# Tuning a minibinder against an HPt domain protein

The target is an HPt domain-containing protein from Gammaproteobacteria.

Target sequence: MSENNVLSATTFISKRLEMKDRDGINWLIDLFINELPNYQTDLQQALTAGDGEALFLAAHKFKGSCSNLGAVSMVALCKRLEVLGRASDLEPAAIVMKNELLKEITLLKEALEQEKQQELI

Starting binder: PTPKRARALRAFVDFFASPEFPEDIPDILAFIKEVRESGDDEDQIGEKMERFVARMEKRRAVRRAARRGA

Folding the sequences together gives this model.
């Protein structure tokens, strides 16, 4: 699932960089990067508690933030966790989180750091 | 980060997750510019974030009420 389009080119972030609001956008990106561990912790705590509703809610919130940033790969992962949480399929959810979540968070962080440094269209 | 800043940041990020966020983008960018230009410390920034979130939630409530009146 590692593709070059971790961030959508037509997202709010990319568009705002074209509008020369780089300092404000970079500051928002840093705030989000610093919150990634909290999103990860919320998901893991729901899983540890065996609470499918909590897992759904944590995934739904993370999905909302990722959608607003254009983080399309993470949105897809969050949608899968939402479905698994709503069905209380916690064993498959644990496998997805173990095998994919840290990797996707790392890719998202790297893409956001690169976005801060680039002059895009 | 201080406990006060961490709480304020969490509230700001929760606000950011809303599907109404795209309508608020111009106000958010103006707020971020104000904060970055202020020279405020982390606790002062946290206080501004909390006030900003409260102001924007009021604006969201007004927009919701207008839709119900249509």
């Amino acid at each position: 699932m590692s593709e070059n389009n971790v961030l959508s080119a037509t997202t709010f972030i990319s568009k705002r960089l074209e509008m020369k609001d780089r300092d404000g956008i970079n500051w928002l990106i840093d705030l989000f990067i610093n919150e990634l561990p909290n999103y990860q912790t919320d998901l893991q705590q729901a899983l540890t508690a065996g609470d499918g509703e909590a897992l759904f809610l944590a995934a739904h919130k993370f999905k909302g933030s990722c959608s607003n940033l254009g983080a399309v790969s993470m949105v897809a992962l969050c949608k899968r966790l939402e479905v698994l949480g709503r069905a209380s399929d916690l064993e498959p959810a644990a496998i997805v989180m173990k095998n994919e979540l840290l990797k996707e968070i790392t890719l998202l962080k790297e893409a956001l750091e690169q976005e801060k440094q680039q002059e895009l269209i | 980060p201080t406990p006060k800043r961490a709480r304020a940041l969490r509230a700001f990020v929760d606000f950011f997750a809303s599907p109404e966020f795209p309508e608020d983008i111009p106000d958010i960018l103006a707020f971020i510019k104000e904060v970055r230009e202020s020279g405020d410390d982390e606790d002062q920034i946290g206080e501004k974030m909390e006030r900003f979130v409260a102001r924007m939630e009021k604006r969201r409530a007004v927009r919701r009420a207008a839709r119900r009146g249509a």

Every structure and outcome here comes from computation rather than measurement.

## D14L/I25S

The binder's Asp14 forms a salt bridge with target Lys61, and its Ile25 rests on target Phe12. Is D14L/I25S predicted to bind more tightly than the start?

Result: No, less tightly. No reliable pose emerges, perhaps because a charge pair and a hydrophobic contact go together. The start remains the working design until a variant outranks it.

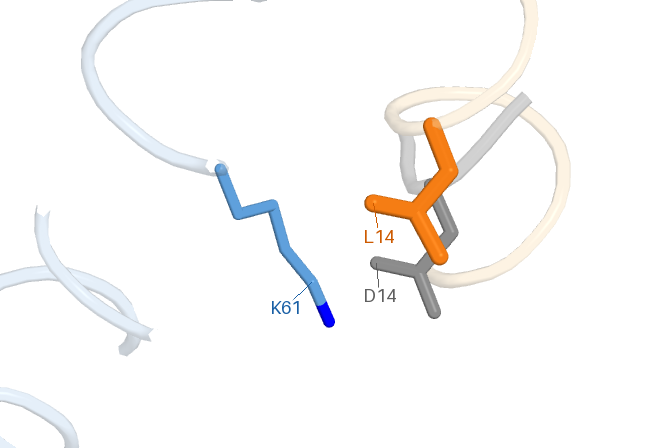
D14L overlaid on the earlier pose, with the old side chain gray, the new one orange and target Lys61 blue. Throughout, dashed lines are the polar contacts of just the one model drawn; some don't hold up in repeat predictions, and the text doesn't count them.

## A17S

Binder Ala17 lies against target Gly64. True or false: A17S changes predicted binding very little.

Result: True. Serine touches Gly64 and also target Lys61, and is probably small enough to fit the same space.

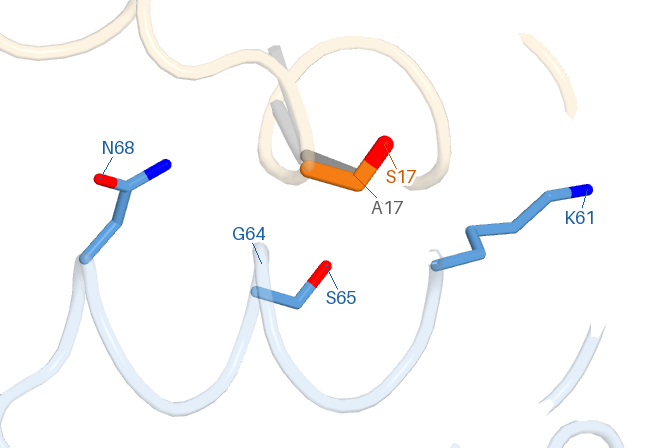
A17S beside target Lys61, Gly64, Ser65 and Asn68.

## F16D/R36A

Binder Phe16 touches target Leu28 and has a backbone hydrogen bond to Asn68, while binder Arg36 meets target Asp23 and Trp27. What does F16D/R36A do to predicted affinity?

Result: Lowers it sharply. The binder cannot be placed confidently. A charge beside hydrophobic Leu28 may be costly, though neither mutation is isolated.

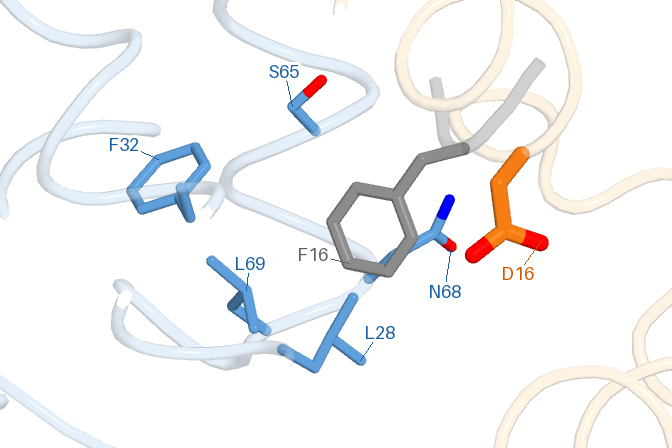
F16D overlaid on the earlier pose, near target Leu28, Phe32 and Asn68.

## F12S/I32V

Binder Phe12 covers target Leu28 and Leu31, and binder Ile32 meets target Gly24, Trp27 and Leu28. Does F12S/I32V tighten modelled binding?

Result: No, it weakens it. The pose is uncertain, but serine probably covers those leucines poorly.

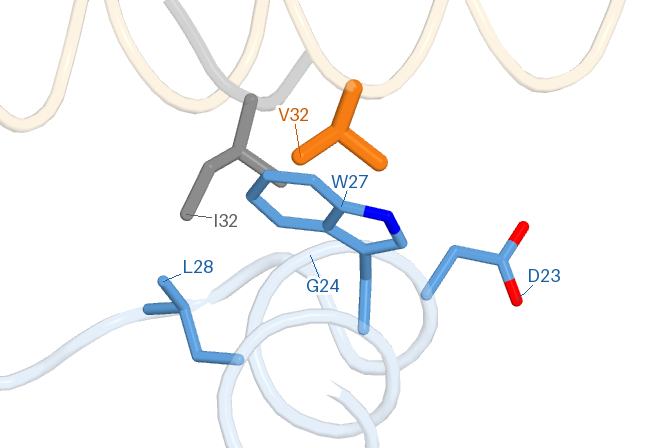
I32V beside target Gly24, Trp27 and Leu28.

## A17Q/R36A

Binder Ala17 faces target Gly64, and binder Arg36 reaches target Asp23 and Trp27. True or false: A17Q/R36A hardly alters computed binding.

Result: False; it deteriorates. Without a dependable pose, crowding by glutamine and lost cover on Trp27 are both only possibilities.

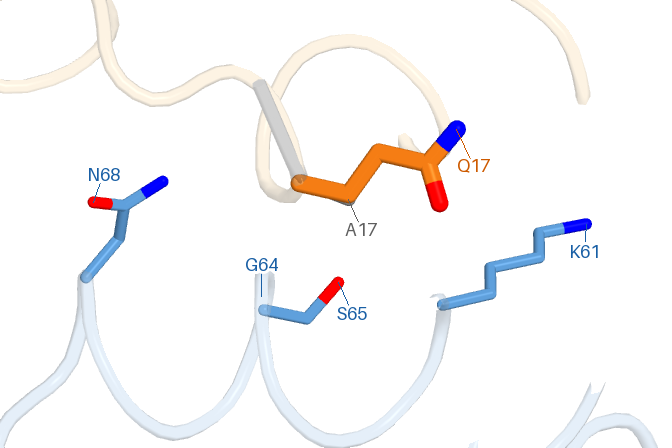
A17Q near target Lys61, Gly64 and Ser65.

## F16T/R36V

The binder's Phe16 contacts target Leu28 and Asn68, and its Arg36 contacts target Asp23 and Trp27. What does F16T/R36V do to expected affinity?

Result: Nothing meaningful. Threonine keeps the backbone bond to Asn68 and valine still touches Trp27, suggesting that the lost Leu28 and Asp23 contacts are dispensable here.

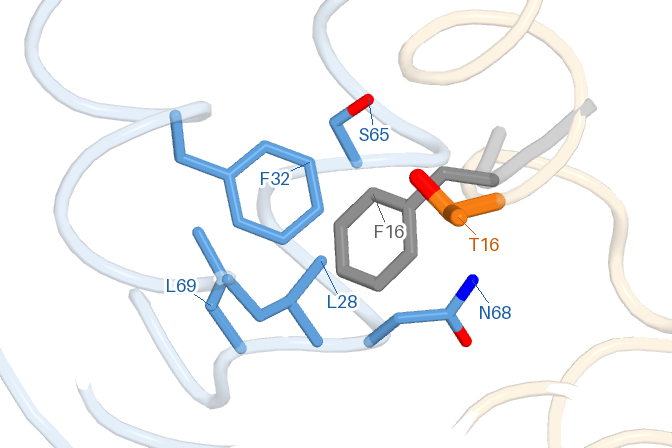
F16T near target Leu28, Phe32 and Asn68.

## F16M/I32A

Phe16, in the binder's first helix, and Ile32, in its second, both touch target Leu28. Ile32 also meets target Gly24 and Trp27. Is F16M/I32A predicted to bind more tightly?

Result: Yes, far more tightly, and it becomes the working design. Met16 keeps phenylalanine's contacts, while Ala32 touches only Trp27. Binder Ala17 gains a backbone bond to target Asn68, and binder Ile28 and Leu29 reach target Leu28 and Gly24, respectively. Together, a flexible side chain and a smaller one may let both helices settle closer.

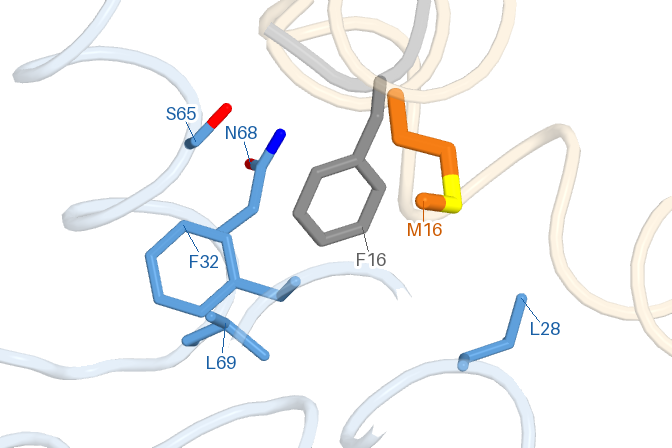
F16M near target Leu28, Phe32 and Asn68.

## M16T/S18W

Binder Met16 touches target Leu28 and, like Ser18 in the following loop, has a backbone bond to target Asn68. True or false: M16T/S18W leaves predicted binding much the same.

Result: False; it deteriorates badly, with no trustworthy pose. Threonine is tolerated in F16T/R36V, so suspicion falls on bulky tryptophan, though losing methionine may also matter.

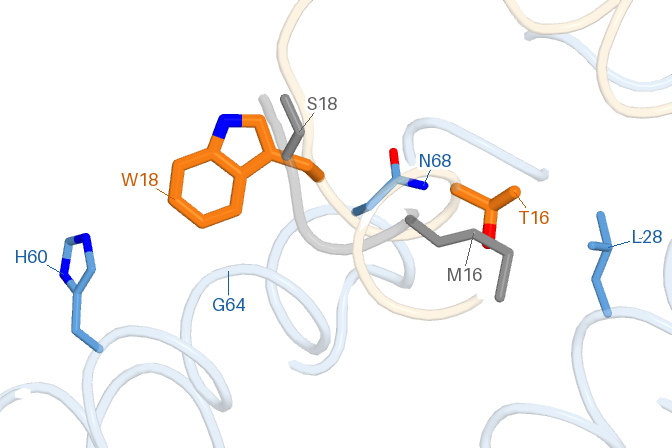
M16T/S18W with target Leu28, His60, Gly64 and Asn68.

## R10Y/V13R

Binder Arg10 now forms salt bridges with target Glu35 and Asp42 and touches Asn38. Binder Val13 rests on target Glu35 and Tyr39. What does R10Y/V13R do to computed affinity?

Result: It holds steady. Tyr10 only grazes the target, but Arg13 keeps valine's contacts and takes over both salt bridges. The relocated positive charge plausibly compensates.

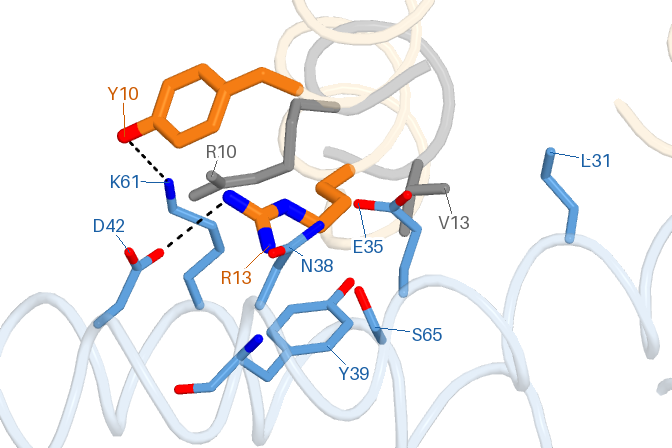
R10Y/V13R with target Glu35, Tyr39 and Asp42.

## I25L

Binder Ile25, in the second helix, has no consistent target contact in the working design. Is I25L predicted to bind more tightly?

Result: Yes, and it is carried forward. Leu25 reaches target Lys15, perhaps because leucine branches farther from the backbone. Leucine also generally suits helices better.

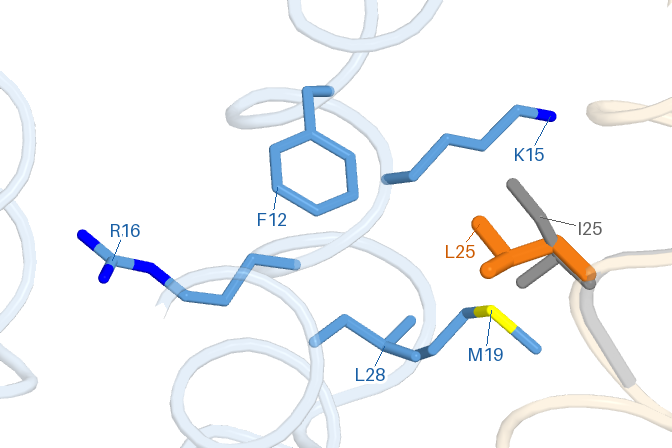
I25L near target Phe12, Lys15 and Arg16.

## F12D

Binder Phe12 now lies against target Trp27 and Leu31. True or false: F12D makes little difference to modelled binding.

Result: False; it deteriorates greatly. No convincing pose remains, probably because aspartate would shed water against a hydrophobic patch with no charge to balance it.

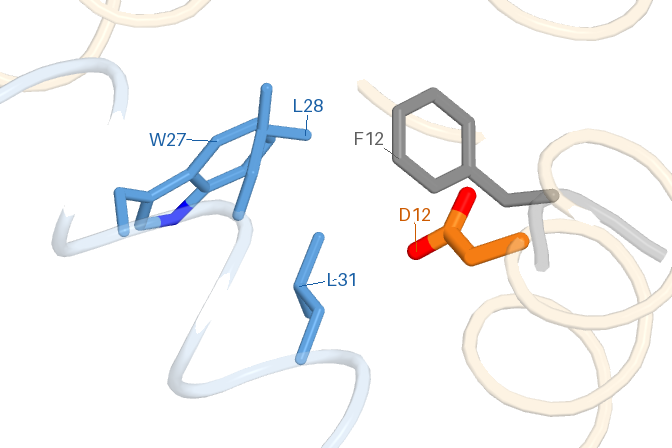
F12D beside target Trp27, Leu28 and Leu31.

## V13L/F21Y

Binder Val13 touches target Glu35 and Tyr39, and binder Phe21 spans target Phe12 and Asn68. What does V13L/F21Y do to predicted affinity?

Result: Lowers it steeply. Leu13 loses target Tyr39, and Tyr21 loses target Phe12. Both mutations are conservative, so at least one site seems to demand a close fit.

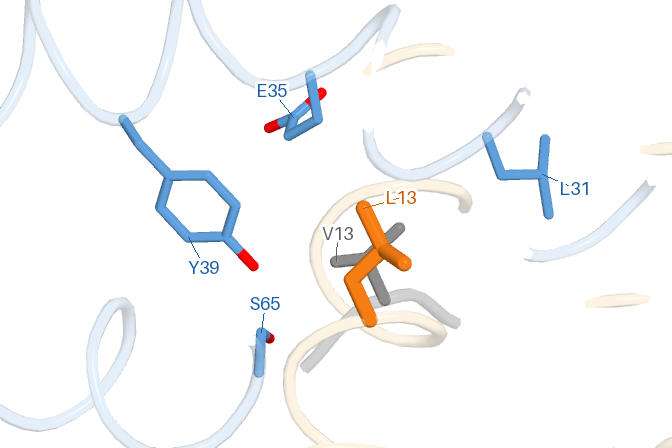
V13L near target Leu31, Glu35 and Tyr39.

## F12M/S18N

The binder's Phe12 covers target Trp27 and Leu31, and its Ser18 has a backbone bond to target Asn68. Does F12M/S18N strengthen computed binding?

Result: No, it is far weaker. Asn18 keeps the bond and Met12 keeps Leu31, but Met12 and binder Val35 both lose Trp27. The missing aromatic ring is a plausible cause, although Asn18 may contribute.

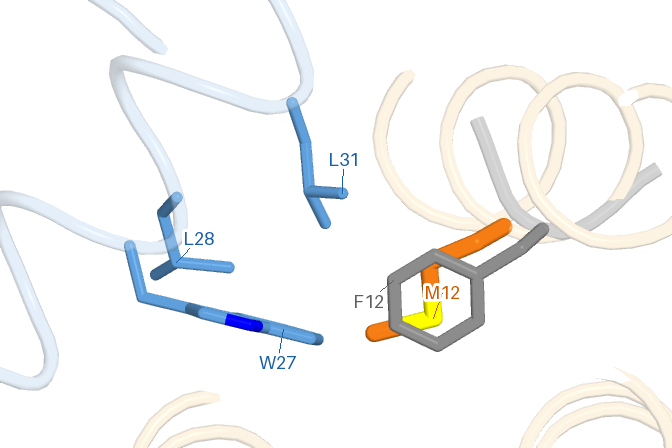
F12M beside target Trp27, Leu28 and Leu31.

## A32M/R36N

Binder Ala32 and Arg36 both touch target Trp27, and Arg36 also meets target Asp23. True or false: A32M/R36N barely shifts predicted binding.

Result: False; it deteriorates severely. Met32 adds target Leu28, but Asn36 makes no lasting contact, and binder Pro26 and Ile28 lose target Met19 and Leu28, respectively. Methionine's bulk may displace the second helix while asparagine fails to anchor it.

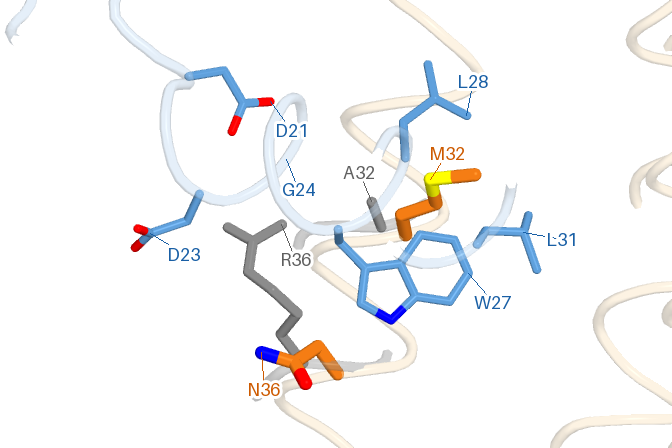
A32M/R36N with target Asp23, Trp27 and Leu28.

## R10L

Binder Arg10 pairs with target Glu35 and Asp42 and touches Asn38, but also sits near the target's like-charged Lys61. What does R10L do to expected affinity?

Result: Lowers it greatly, leaving the pose unresolved. Losing the salt bridges apparently outweighs any relief from repulsion, and unlike in R10Y/V13R, no new arginine steps in.

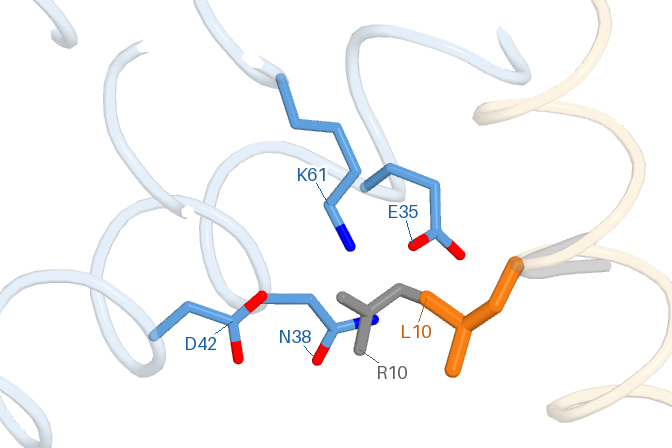
R10L overlaid on the earlier pose, near target Glu35, Asp42 and Lys61.

## R10K/M16H

Binder Arg10 bridges target Glu35 and Asp42, while binder Met16 contacts target Leu28 and Asn68. Is R10K/M16H predicted to bind more tightly?

Result: No, less tightly. Lys10 finds no stable partner, His16 keeps its backbone bond but leaves Leu28, and binder Ala17 loses its bond to Asn68. Lysine may be a poor substitute for arginine's broad charged tip, and histidine may be too polar.

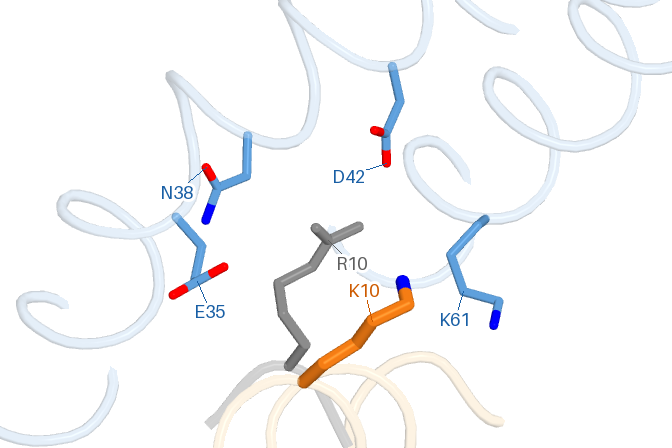
R10K near target Glu35, Asn38 and Asp42.

## A32V

Binder Ala32 touches only target Trp27. True or false: A32V changes modelled binding very little.

Result: True. Valine adds target Leu28 and binder Arg36 gains a salt bridge to target Asp23, while binder Phe12 and Leu25 lose target Trp27 and Lys15, respectively. Gains and losses seem to cancel, and alanine stays.

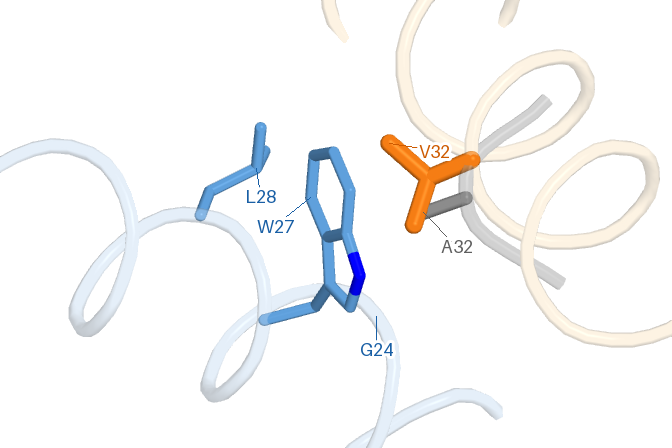
A32V beside target Gly24, Trp27 and Leu28.

## F21P

Binder Phe21, in the second helix, lies against target Phe12 and Asn68. What does F21P do to predicted affinity?

Result: Lowers it sharply, and no clear pose is found. Proline removes the aromatic surface and may also distort the neighboring backbone.

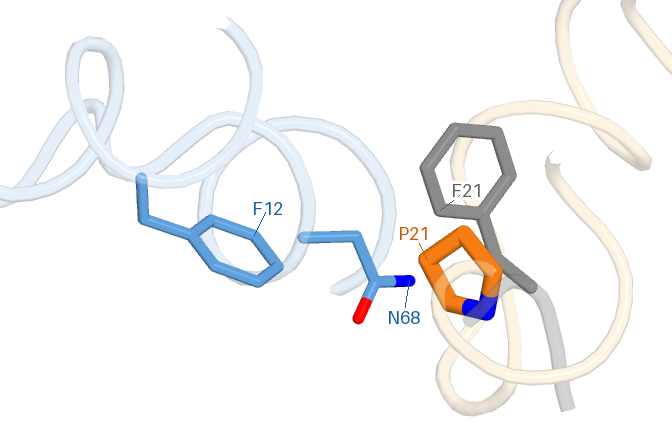
F21P beside target Phe12 and Asn68.

## L9D/S18G

Binder Leu9 only brushes target Leu31 and Glu35, and binder Ser18 has a backbone bond to target Asn68. Is L9D/S18G expected to bind more tightly?

Result: Yes, and both mutations are kept. Asp9 touches Leu31 and Gly18 retains the bond. Binder Val13 gains target Leu31 and Phe32, and binder Leu25 gains target Phe12. Glycine may ease the loop into place, but the contacts do not explain why Asp9 is tolerated near like-charged Glu35, and neither mutation is tested alone.

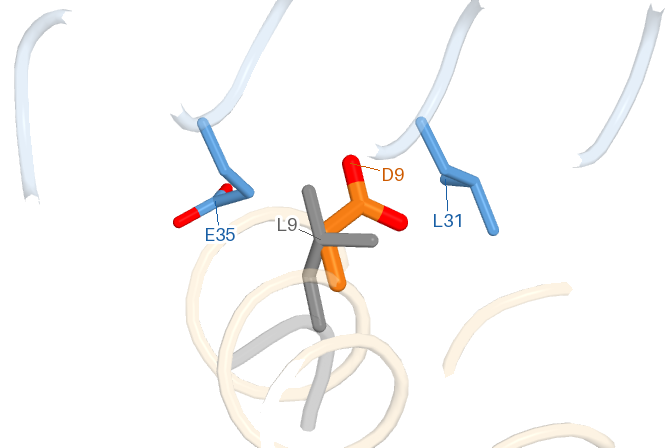
L9D beside target Leu31 and Glu35.

## What this target wants from a binder

The best design overall carries L9D/F16M/S18G/I25L/I32A. It has a confidently modelled interface and is predicted to bind far better than the start.

Final binder: PTPKRARADRAFVDFMAGPEFPEDLPDILAFAKEVRESGDDEDQIGEKMERFVARMEKRRAVRRAARRGA

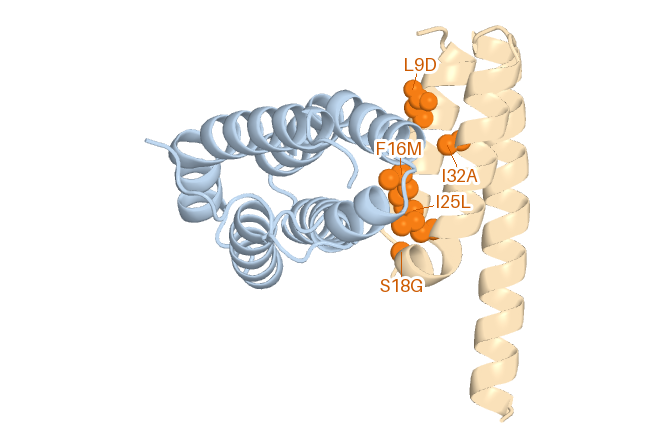
The final complex, with the target pale blue, the binder pale orange and side chains that differ from the start as orange spheres.

On the binder's first helix, the predictions favor aromatic Phe12 against target Trp27 and Leu31, compact Val13 against target Tyr39, and flexible, hydrophobic Met16 at target Leu28. They also favor an arginine facing the target's acidic Glu35 and Asp42, at position 10 or, alongside Tyr10, at 13, although Arg10 only touches Glu35 in the final model. Small residues suit binder positions 17 and 18, where backbone bonds reach target Asn68.

On the second helix, they favor Phe21 and Leu25 near target Phe12, alanine or valine at position 32, and a side chain at 36 that reaches target Trp27.

Variants fare poorly in the predictions when they put aspartate at binder position 12 or proline at 21, or remove Arg10 without supplying another arginine. Aspartate at 16 and bulk at 17, 18 or 32 also look worth avoiding, though that evidence comes only from paired mutations.